# Mutating a nanobody against a four-helix bundle protein

The target was a four-helix bundle protein from Labilithrix luteola, possibly one domain of a longer chain. All structures and outcomes here were computed, so experiments might show different effects on binding.

Target sequence: MLIKELAPIAEAIGRHDADLARQLRRAMSSVPLNVSEGAAQRGARRNSHYSIALGSAREALSALRTAAAWGYVPEPSADIIDRFDKVTATLYVIAQR

Starting nanobody: QVQLQESGGGLVQAGGSLRLSCAASGSVSSLDEVTWYRQAPGKQREWVATMFDEDYEFYASSVEGRFTLSRDNAKNTVYLQMNSLKPEDTAVYYCNLPYGSGSYWGQGTQVTVSS

In silico complex, binder last:
């Protein structure tokens, strides 16, 4: 699961930048929480929650790439990038239904 | 109209496994989004997991790593594989298929996990 794989990376980031680690953790947690809210809603509120989940996934990837650019952690693996790409592509489609 | 029928519930000891099925019949064009909910006695209905047509799944934190969604499109059926079951998982499990501004619900299947 993507959150489980990112937990130790967030811990490593936190040794250098606690605020960036907090941002990553919050963004990753926000994804499934907004999917659960969207699933319980209808119409525009459903789409709004799915759009928030998409934004949160993009924010998480940006935080991870920022941490790597500062040298706090290695560049994300191709597997992690592929998983983010799949998650964001899926959320993009469902948010526009 | 679409009918949803859950099955596969039962009594199981803690640590055991069950596989629930949600079979869709009638005028089913696609299973674009299928959600499992559960409801324990005296509690509010709780989100468990959602599967999208792109075969991506999201899980509640309480079940993540233990429950897995899958589907069989030939049978218009979504499965919820439940492993490492706990007494807290005891509930009636419902599947849900959104439709326009409403949704279809199944009748539910009882899962009872004994300690």
């Amino acid at each position: 699961m993507l959150i489980k794989e990112l937990a130790p990376i967030a811990e490593a980031i936190g040794r250098h930048d606690a605020d960036l680690a907090r941002q990553l953790r919050r963004a990753m947690s926000s994804v499934p929480l907004n999917v659960s809210e969207g699933a319980a809603q209808r119409g525009a509120r459903r789409n709004s929650h799915y759009s928030i989940a998409l934004g949160s996934a993009r924010e998480a990837l940006s935080a991870l790439r920022t941490a790597a650019a500062w040298g706090y952690v290695p560049e994300p693996s191709a597997d992690i990038i592929d998983r983010f790409d799949k998650v964001t592509a899926t959320l993009y489609v469902i948010a526009q239904r | 109209q679409v009918q949803l029928q859950e099955s596969g519930g039962g009594l199981v000891q803690a640590g055991g496994s069950l596989r629930l099925s949600c079979a869709a019949s009638g005028s089913v064009s696609s299973l674009d989004e299928v959600t499992w909910y559960r409801q324990a006695p005296g509690k509010q209905r709780e989100w468990v997991a959602t599967m999208f047509d792109e075969d991506y799944e999201f899980y509640a934190s309480s079940v993540e790593g233990r429950f897995t969604l899958s589907r069989d499109n030939a049978k218009n059926t979504v499965y919820l594989q439940m492993n490492s079951l706990k007494p807290e998982d005891t509930a009636v499990y419902y599947c849900n298929l959104p439709y326009g501004s409403g949704s279809y619900w199944g009748q539910g299947t009882q899962v009872t996990v004994s300690s």

Numbering is sequential along each chain, not by an antibody scheme.

The starting design laid its CDR2 aromatics across the target's helices. Phe52 rested on target Val35, Tyr50, Thr90 and Ile94, Tyr56 on Lys86, Val87 and Thr90, and Phe58 on Val31 and Val35. In CDR1, Glu33 formed a salt bridge with target Arg46 and a hydrogen bond to Tyr50. In CDR3, Pro98 lay against target Arg46, and the Ser101 backbone hydrogen-bonded to Arg42. Framework Tyr37 bonded to the target's Ala39 backbone, and Trp47 met its Ser36.

Each round mutated the parent sequence, meaning the best design up to that point.

## Round 1: Y59Q+P98K

Y59Q+P98K was predicted to boost binding, and became the parent sequence. In CDR2, Tyr59 had touched target Met1, whereas Gln59 only grazed Pro32. In CDR3, Lys98 replaced proline's contact with target Arg46 with a hydrogen bond to the Ala39 backbone. Lysine's long reach and donor group plausibly helped, although the two mutations could not be separated.

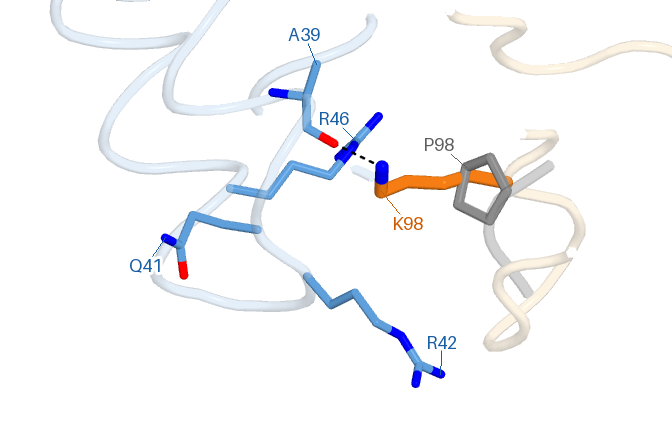
P98K near target Ala39, Gln41, Arg42 and Arg46, with the old side chain gray, the new one orange and target residues blue. In every panel, a dashed line is a polar contact in that particular model; the text follows the consensus of the predictions, so the two can differ.

## Round 2: D53E+Y56E

D53E+Y56E came out far behind in the prediction, with no reliable binding mode. Both sites lay in CDR2, where Asp53 had formed a salt bridge with target Arg97 and Tyr56 had covered Lys86, Val87 and Thr90. A longer acid may have misplaced the bridge, or a charge at 56 may have suited that partly nonpolar patch poorly.

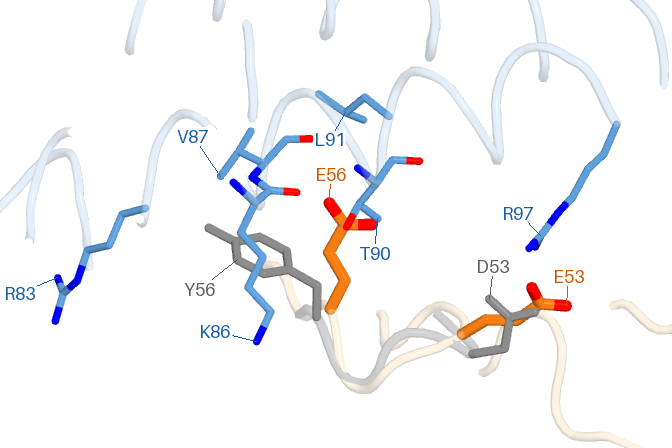
Y56E and D53E laid onto the earlier pose, near target Lys86, Val87, Thr90 and Arg97.

## Round 3: E57V+S103V

E57V+S103V left predicted binding about the same, and was not kept. CDR2 position 57 made no stable contact as either residue. In CDR3, Val103 leaned on target Arg42, which serine had only brushed. Binder Lys98 gained a hydrogen bond to the target's Gln41 backbone but also neared the like-charged Arg46, perhaps offsetting any benefit.

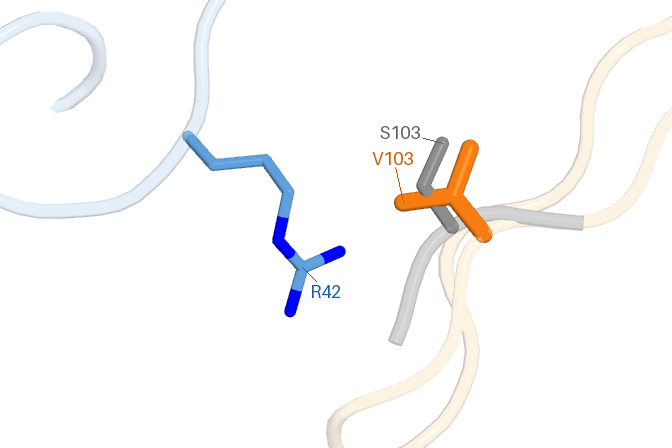
S103V beside target Arg42.

## Round 4: E33D+T35I

E33D+T35I was expected to hurt binding greatly, and the complex could not be placed with confidence. Glu33 had engaged target Arg46 and Tyr50, while its CDR1 neighbor Thr35 had only skimmed Ala39. Aspartate keeps the charge but is one carbon shorter, so it may have failed to reach both partners. The simultaneous change at 35 left the cause open.

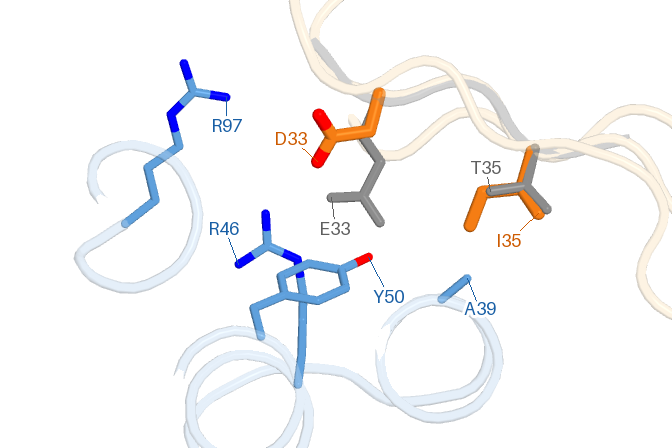
E33D and T35I laid onto the earlier pose, near target Ala39, Arg46 and Tyr50.

## Round 5: F52M+F58W

F52M+F58W made a much poorer predicted binder, without a dependable pose. Phe52 had sat against target Tyr50, Thr90 and Ile94, and Phe58 against Val31, Val35, Val87 and Leu91. Methionine gives up a flat ring and tryptophan adds bulk, so either could have disrupted the fit to this hydrophobic surface.

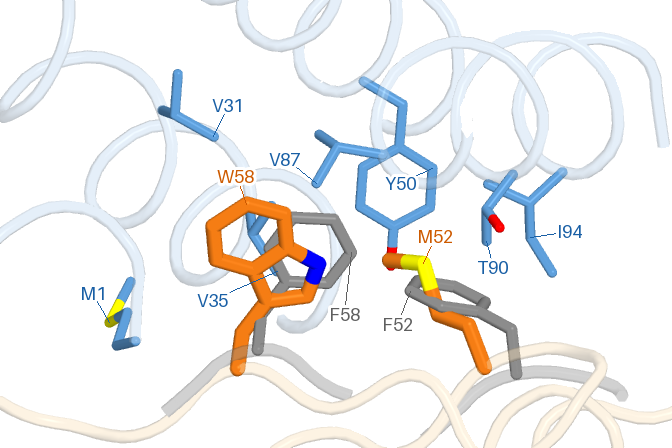
F58W and F52M among target Val31, Val35, Tyr50, Val87, Thr90 and Ile94.

## Round 6: Y56V

Y56V was predicted to boost binding greatly, and joined the parent sequence. Valine touched the same target residues as tyrosine: Lys86, Val87 and Thr90. Elsewhere, binder Thr50 gained contact with target Val35, while Trp47 lost target Pro32 and Phe58 lost Leu91. These exchanges did not explain so large a gain, though a compact nonpolar side chain may have let CDR2 settle more comfortably.

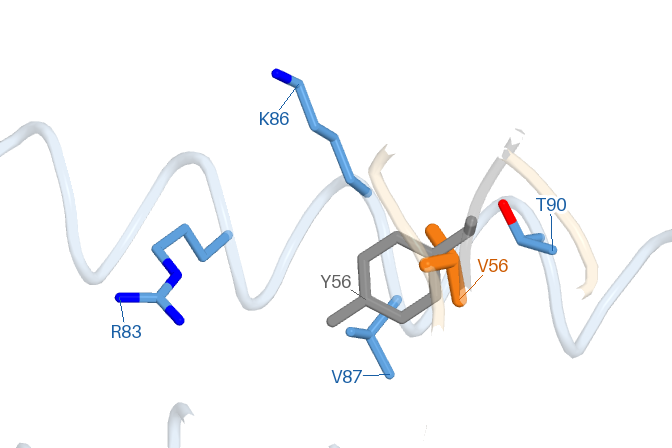
Y56V beside target Arg83, Lys86, Val87 and Thr90.

## Round 7: V34M+S101G

V34M+S101G fell far behind in the prediction and yielded no trustworthy pose. Val34 in CDR1 had made no lasting target contact, whereas the Ser101 backbone had bonded to target Arg42. Glycine can still make that bond, but its flexibility might have loosened CDR3. An internal effect of Met34 was also possible.

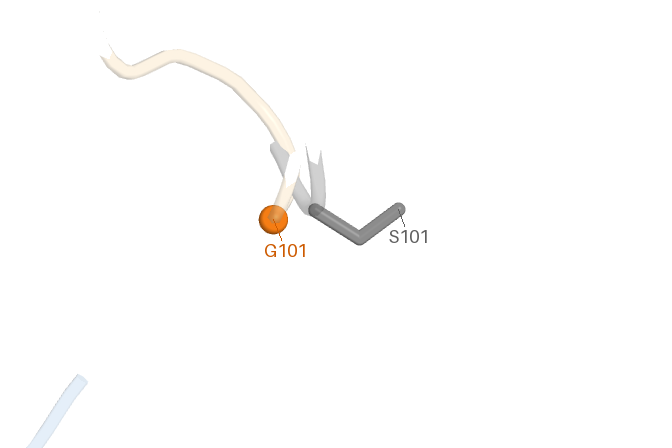
S101G laid onto the earlier pose, with no target residue close enough to be drawn.

## Round 8: T50S

T50S was predicted to diminish binding, and was dropped. Thr50 in CDR2 had rested against target Val35, but serine made only glancing contact with Val35 and Ala39. Binder Ser103 also lost its contact with target Arg42. Threonine's methyl group probably filled a small space that serine left empty.

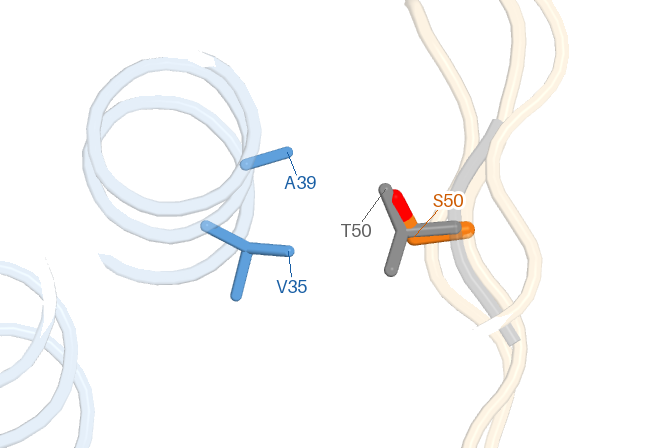
T50S near target Val35 and Ala39.

## Round 9: E33D+F58W

E33D+F58W was expected to hurt binding severely, and no convincing complex emerged. The pair altered both Glu33's link to target Arg46 and Tyr50 and Phe58's seat on Val31, Pro32, Val35 and Val87. Each mutation had appeared in an earlier unfavorable pair, so both were suspect, but neither had been isolated.

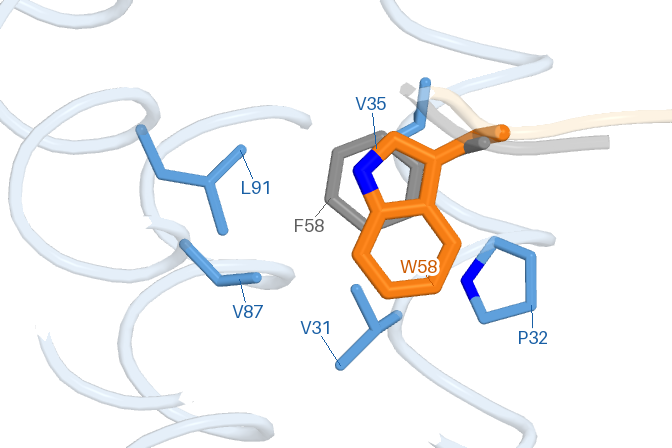
F58W near target Val31, Pro32, Val35, Val87 and Leu91.

## Round 10: F58M+S103L

F58M+S103L gave a far poorer predicted binder, and was discarded. Met58 kept target Val31, Val35 and Val87 but lost Pro32, which binder Trp47 picked up. Leu103 touched target Arg42 as serine had, and binder Lys98 moved close to the like-charged Arg46. Since valine at 103 had been tolerated in round 3, losing the ring at 58 seemed the likelier cause.

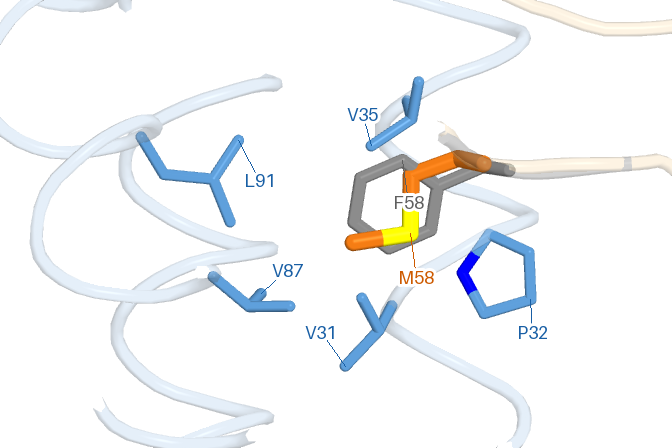
F58M near target Val31, Pro32, Val35, Val87 and Leu91.

## Round 11: V56D+K98E

V56D+K98E was predicted to diminish binding sharply, leaving the pose uncertain. Val56 had covered target Lys86, Val87 and Thr90, and Lys98 had bonded to the Ala39 backbone while lying along Arg46. Acids might seem suited to these basic neighbors. However, aspartate would put a charge against Val87, and glutamate cannot donate a side-chain hydrogen bond to a backbone carbonyl. Either could have been responsible.

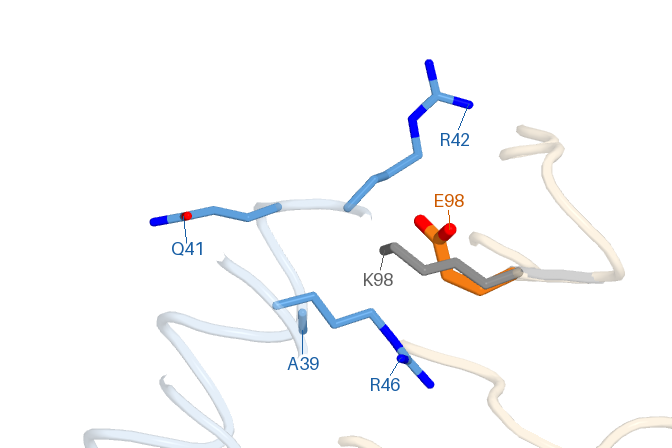
K98E laid onto the earlier pose, near target Ala39, Gln41, Arg42 and Arg46.

## Round 12: F52Y

F52Y came out behind in the prediction, and was not retained. Tyr52 gained a hydrogen bond to target Tyr50 and kept Val35, Thr90 and Ile94, but lost Leu91. Binder Glu33, Thr50 and Ser103 lost close packing with target Tyr50, Val35 and Arg42, respectively. Although Phe58 gained target Leu91, Lys98 approached the positive Arg46. Accommodating the hydroxyl apparently cost more than its bond returned.

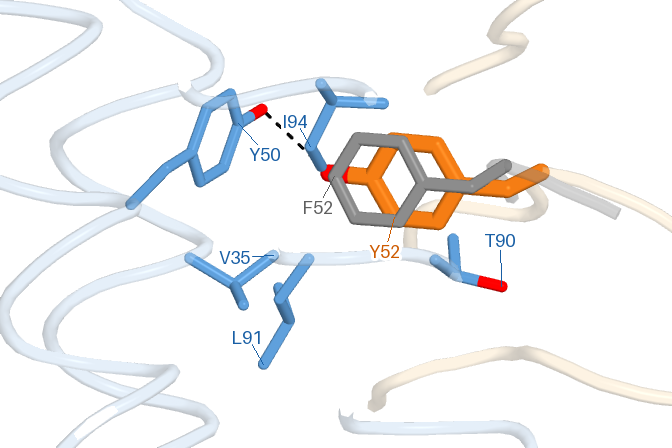
F52Y among target Val35, Tyr50, Thr90, Leu91 and Ile94.

## Round 13: T35S+F52Y

T35S+F52Y was a much poorer predicted binder than the parent sequence. Tyr52 again bonded to target Tyr50 and lost Leu91, and binder Thr50 again lost target Val35. Ser35 only grazed target Ala39, against which threonine had rested. The drop exceeded that of F52Y alone, suggesting that removing the methyl group at 35 added to the cost.

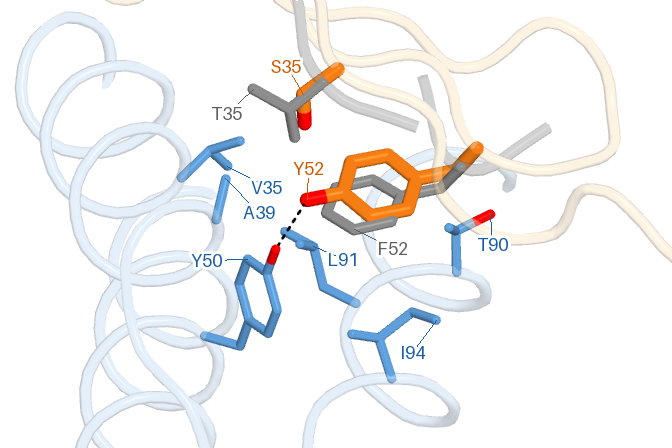
F52Y and T35S near target Val35, Ala39, Tyr50, Thr90, Leu91 and Ile94.

## Round 14: E33Y+S101P

E33Y+S101P was expected to hurt binding badly, and produced no reliable pose. Tyrosine could not replace Glu33's salt bridge to target Arg46. Proline constrains the backbone and lacks an amide hydrogen, which could have disturbed Ser101's backbone bond to target Arg42. Their separate effects remained unknown.

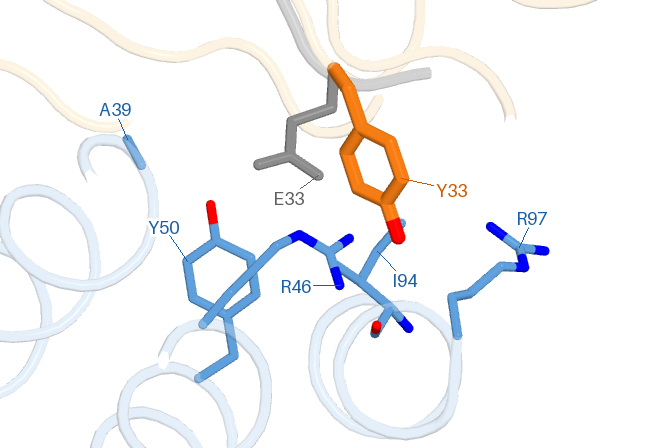
E33Y laid onto the earlier pose, near target Ala39, Arg46, Tyr50, Ile94 and Arg97.

## Round 15: T50K

T50K was predicted to diminish binding greatly, with no settled arrangement of the two proteins. A long, charged side chain replaced the threonine that had fitted against target Val35. Together with T50S, this suggested a snug site where serine was too small and lysine too large or too polar.

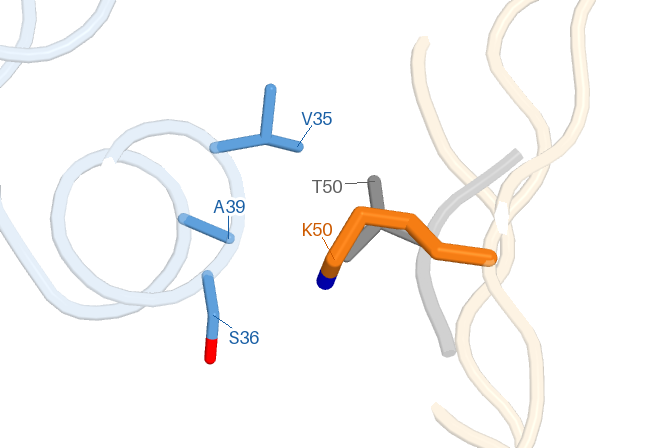
T50K near target Val35, Ser36 and Ala39.

## Round 16: V34M+S103E

V34M+S103E came out ahead in the prediction, and became the parent sequence. Met34, like valine, made no consistent target contact. Glu103 still lay against target Arg42, where its negative charge may have helped, although no salt bridge appeared. Binder Lys98 added a hydrogen bond to the target's Gln41 backbone. Neither mutation could be credited alone, but tolerance of Met34 here pointed to S101G as the likelier problem in round 7.

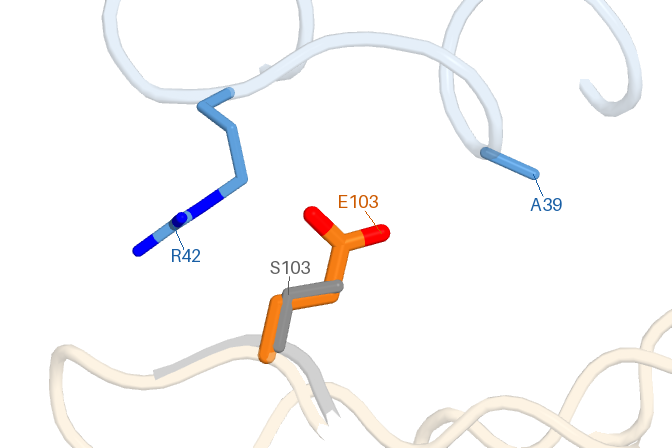
S103E near target Ala39 and Arg42.

## Round 17: T35I

T35I made little difference to predicted binding, so the parent sequence stayed. Isoleucine made fuller contact with target Ala39 than threonine's light touch in this parent, and binder Lys98 also settled against Ala39. The position evidently accepted a larger branched side chain. That implicated E33D in round 4, although the parent had since changed.

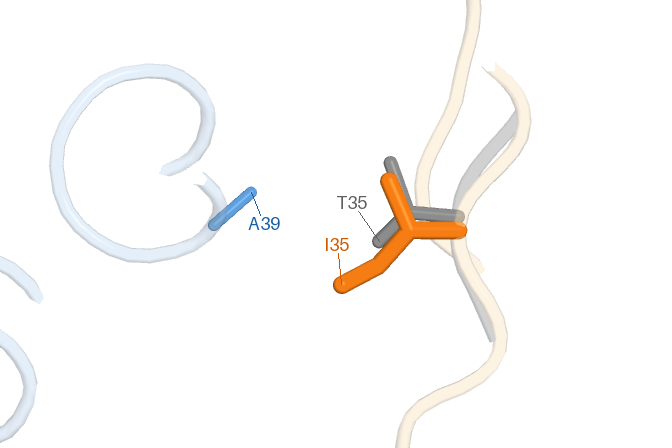
T35I beside target Ala39.

## Round 18: K98L

K98L came out far behind in the prediction, and was rejected. Lys98 had bonded to the backbone of target Ala39 and Gln41 and lain along Arg46, whereas leucine only met Arg42. Binder Ser101 lost its bond to target Arg42, Thr50 lost target Val35, and Phe52 lost Leu91. Lysine's hydrogen bonds therefore seemed to steady the wider interface.

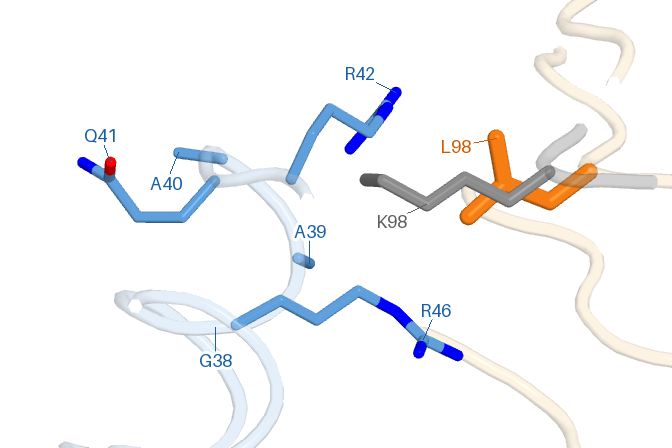
K98L near target Ala39, Gln41, Arg42 and Arg46.

## The final design

The best design came from round 16 and carried V34M+Y56V+Y59Q+P98K+S103E. It was a far better predicted binder than the start, with a confidently modelled interface.

Final nanobody: QVQLQESGGGLVQAGGSLRLSCAASGSVSSLDEMTWYRQAPGKQREWVATMFDEDVEFQASSVEGRFTLSRDNAKNTVYLQMNSLKPEDTAVYYCNLKYGSGEYWGQGTQVTVSS

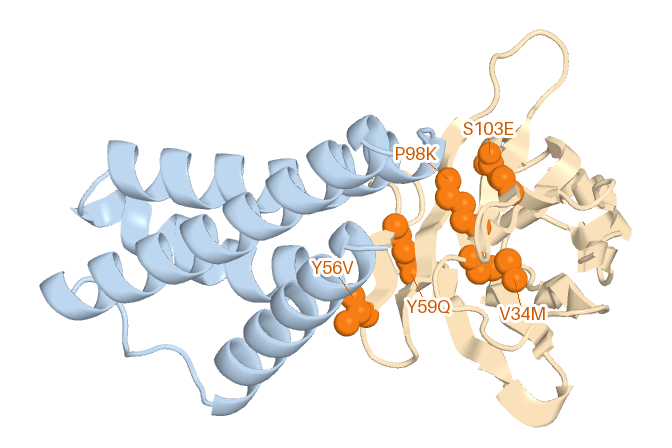
The whole final complex, with the target pale blue, the binder pale orange and side chains differing from the start as orange spheres.

## What this target wants from a binder

The predictions favor a closely fitted hydrophobic center in CDR2. Phenylalanines at binder positions 52 and 58 covered the surface formed by target Val31, Val35, Tyr50, Val87, Leu91 and Ile94. Beside them, compact side chains did best: threonine at 50 against target Val35, and valine at 56 against Lys86, Val87 and Thr90.

Around that center, the predictions favor polar groups with the right reach. Binder Glu33 engaged target Arg46 and Tyr50, and Lys98 bonded to the backbone of Ala39 and Gln41. Binder Ser101 and Glu103 met target Arg42, while position 35 accepted threonine or isoleucine against Ala39. The final model also paired binder Asp32 with target Arg97, Asp53 with Thr90 and Asp55 with Lys86, though none was tested alone.

Single mutations argue against serine or lysine at 50, tyrosine at 52 and leucine at 98. Paired mutations argue less directly against acids at 56 or 98, serine at 35, glycine or proline at 101, and replacing Glu33 or either phenylalanine. Despite the target's many basic residues, adding negative charge or another hydrogen bond did not reliably improve predicted binding.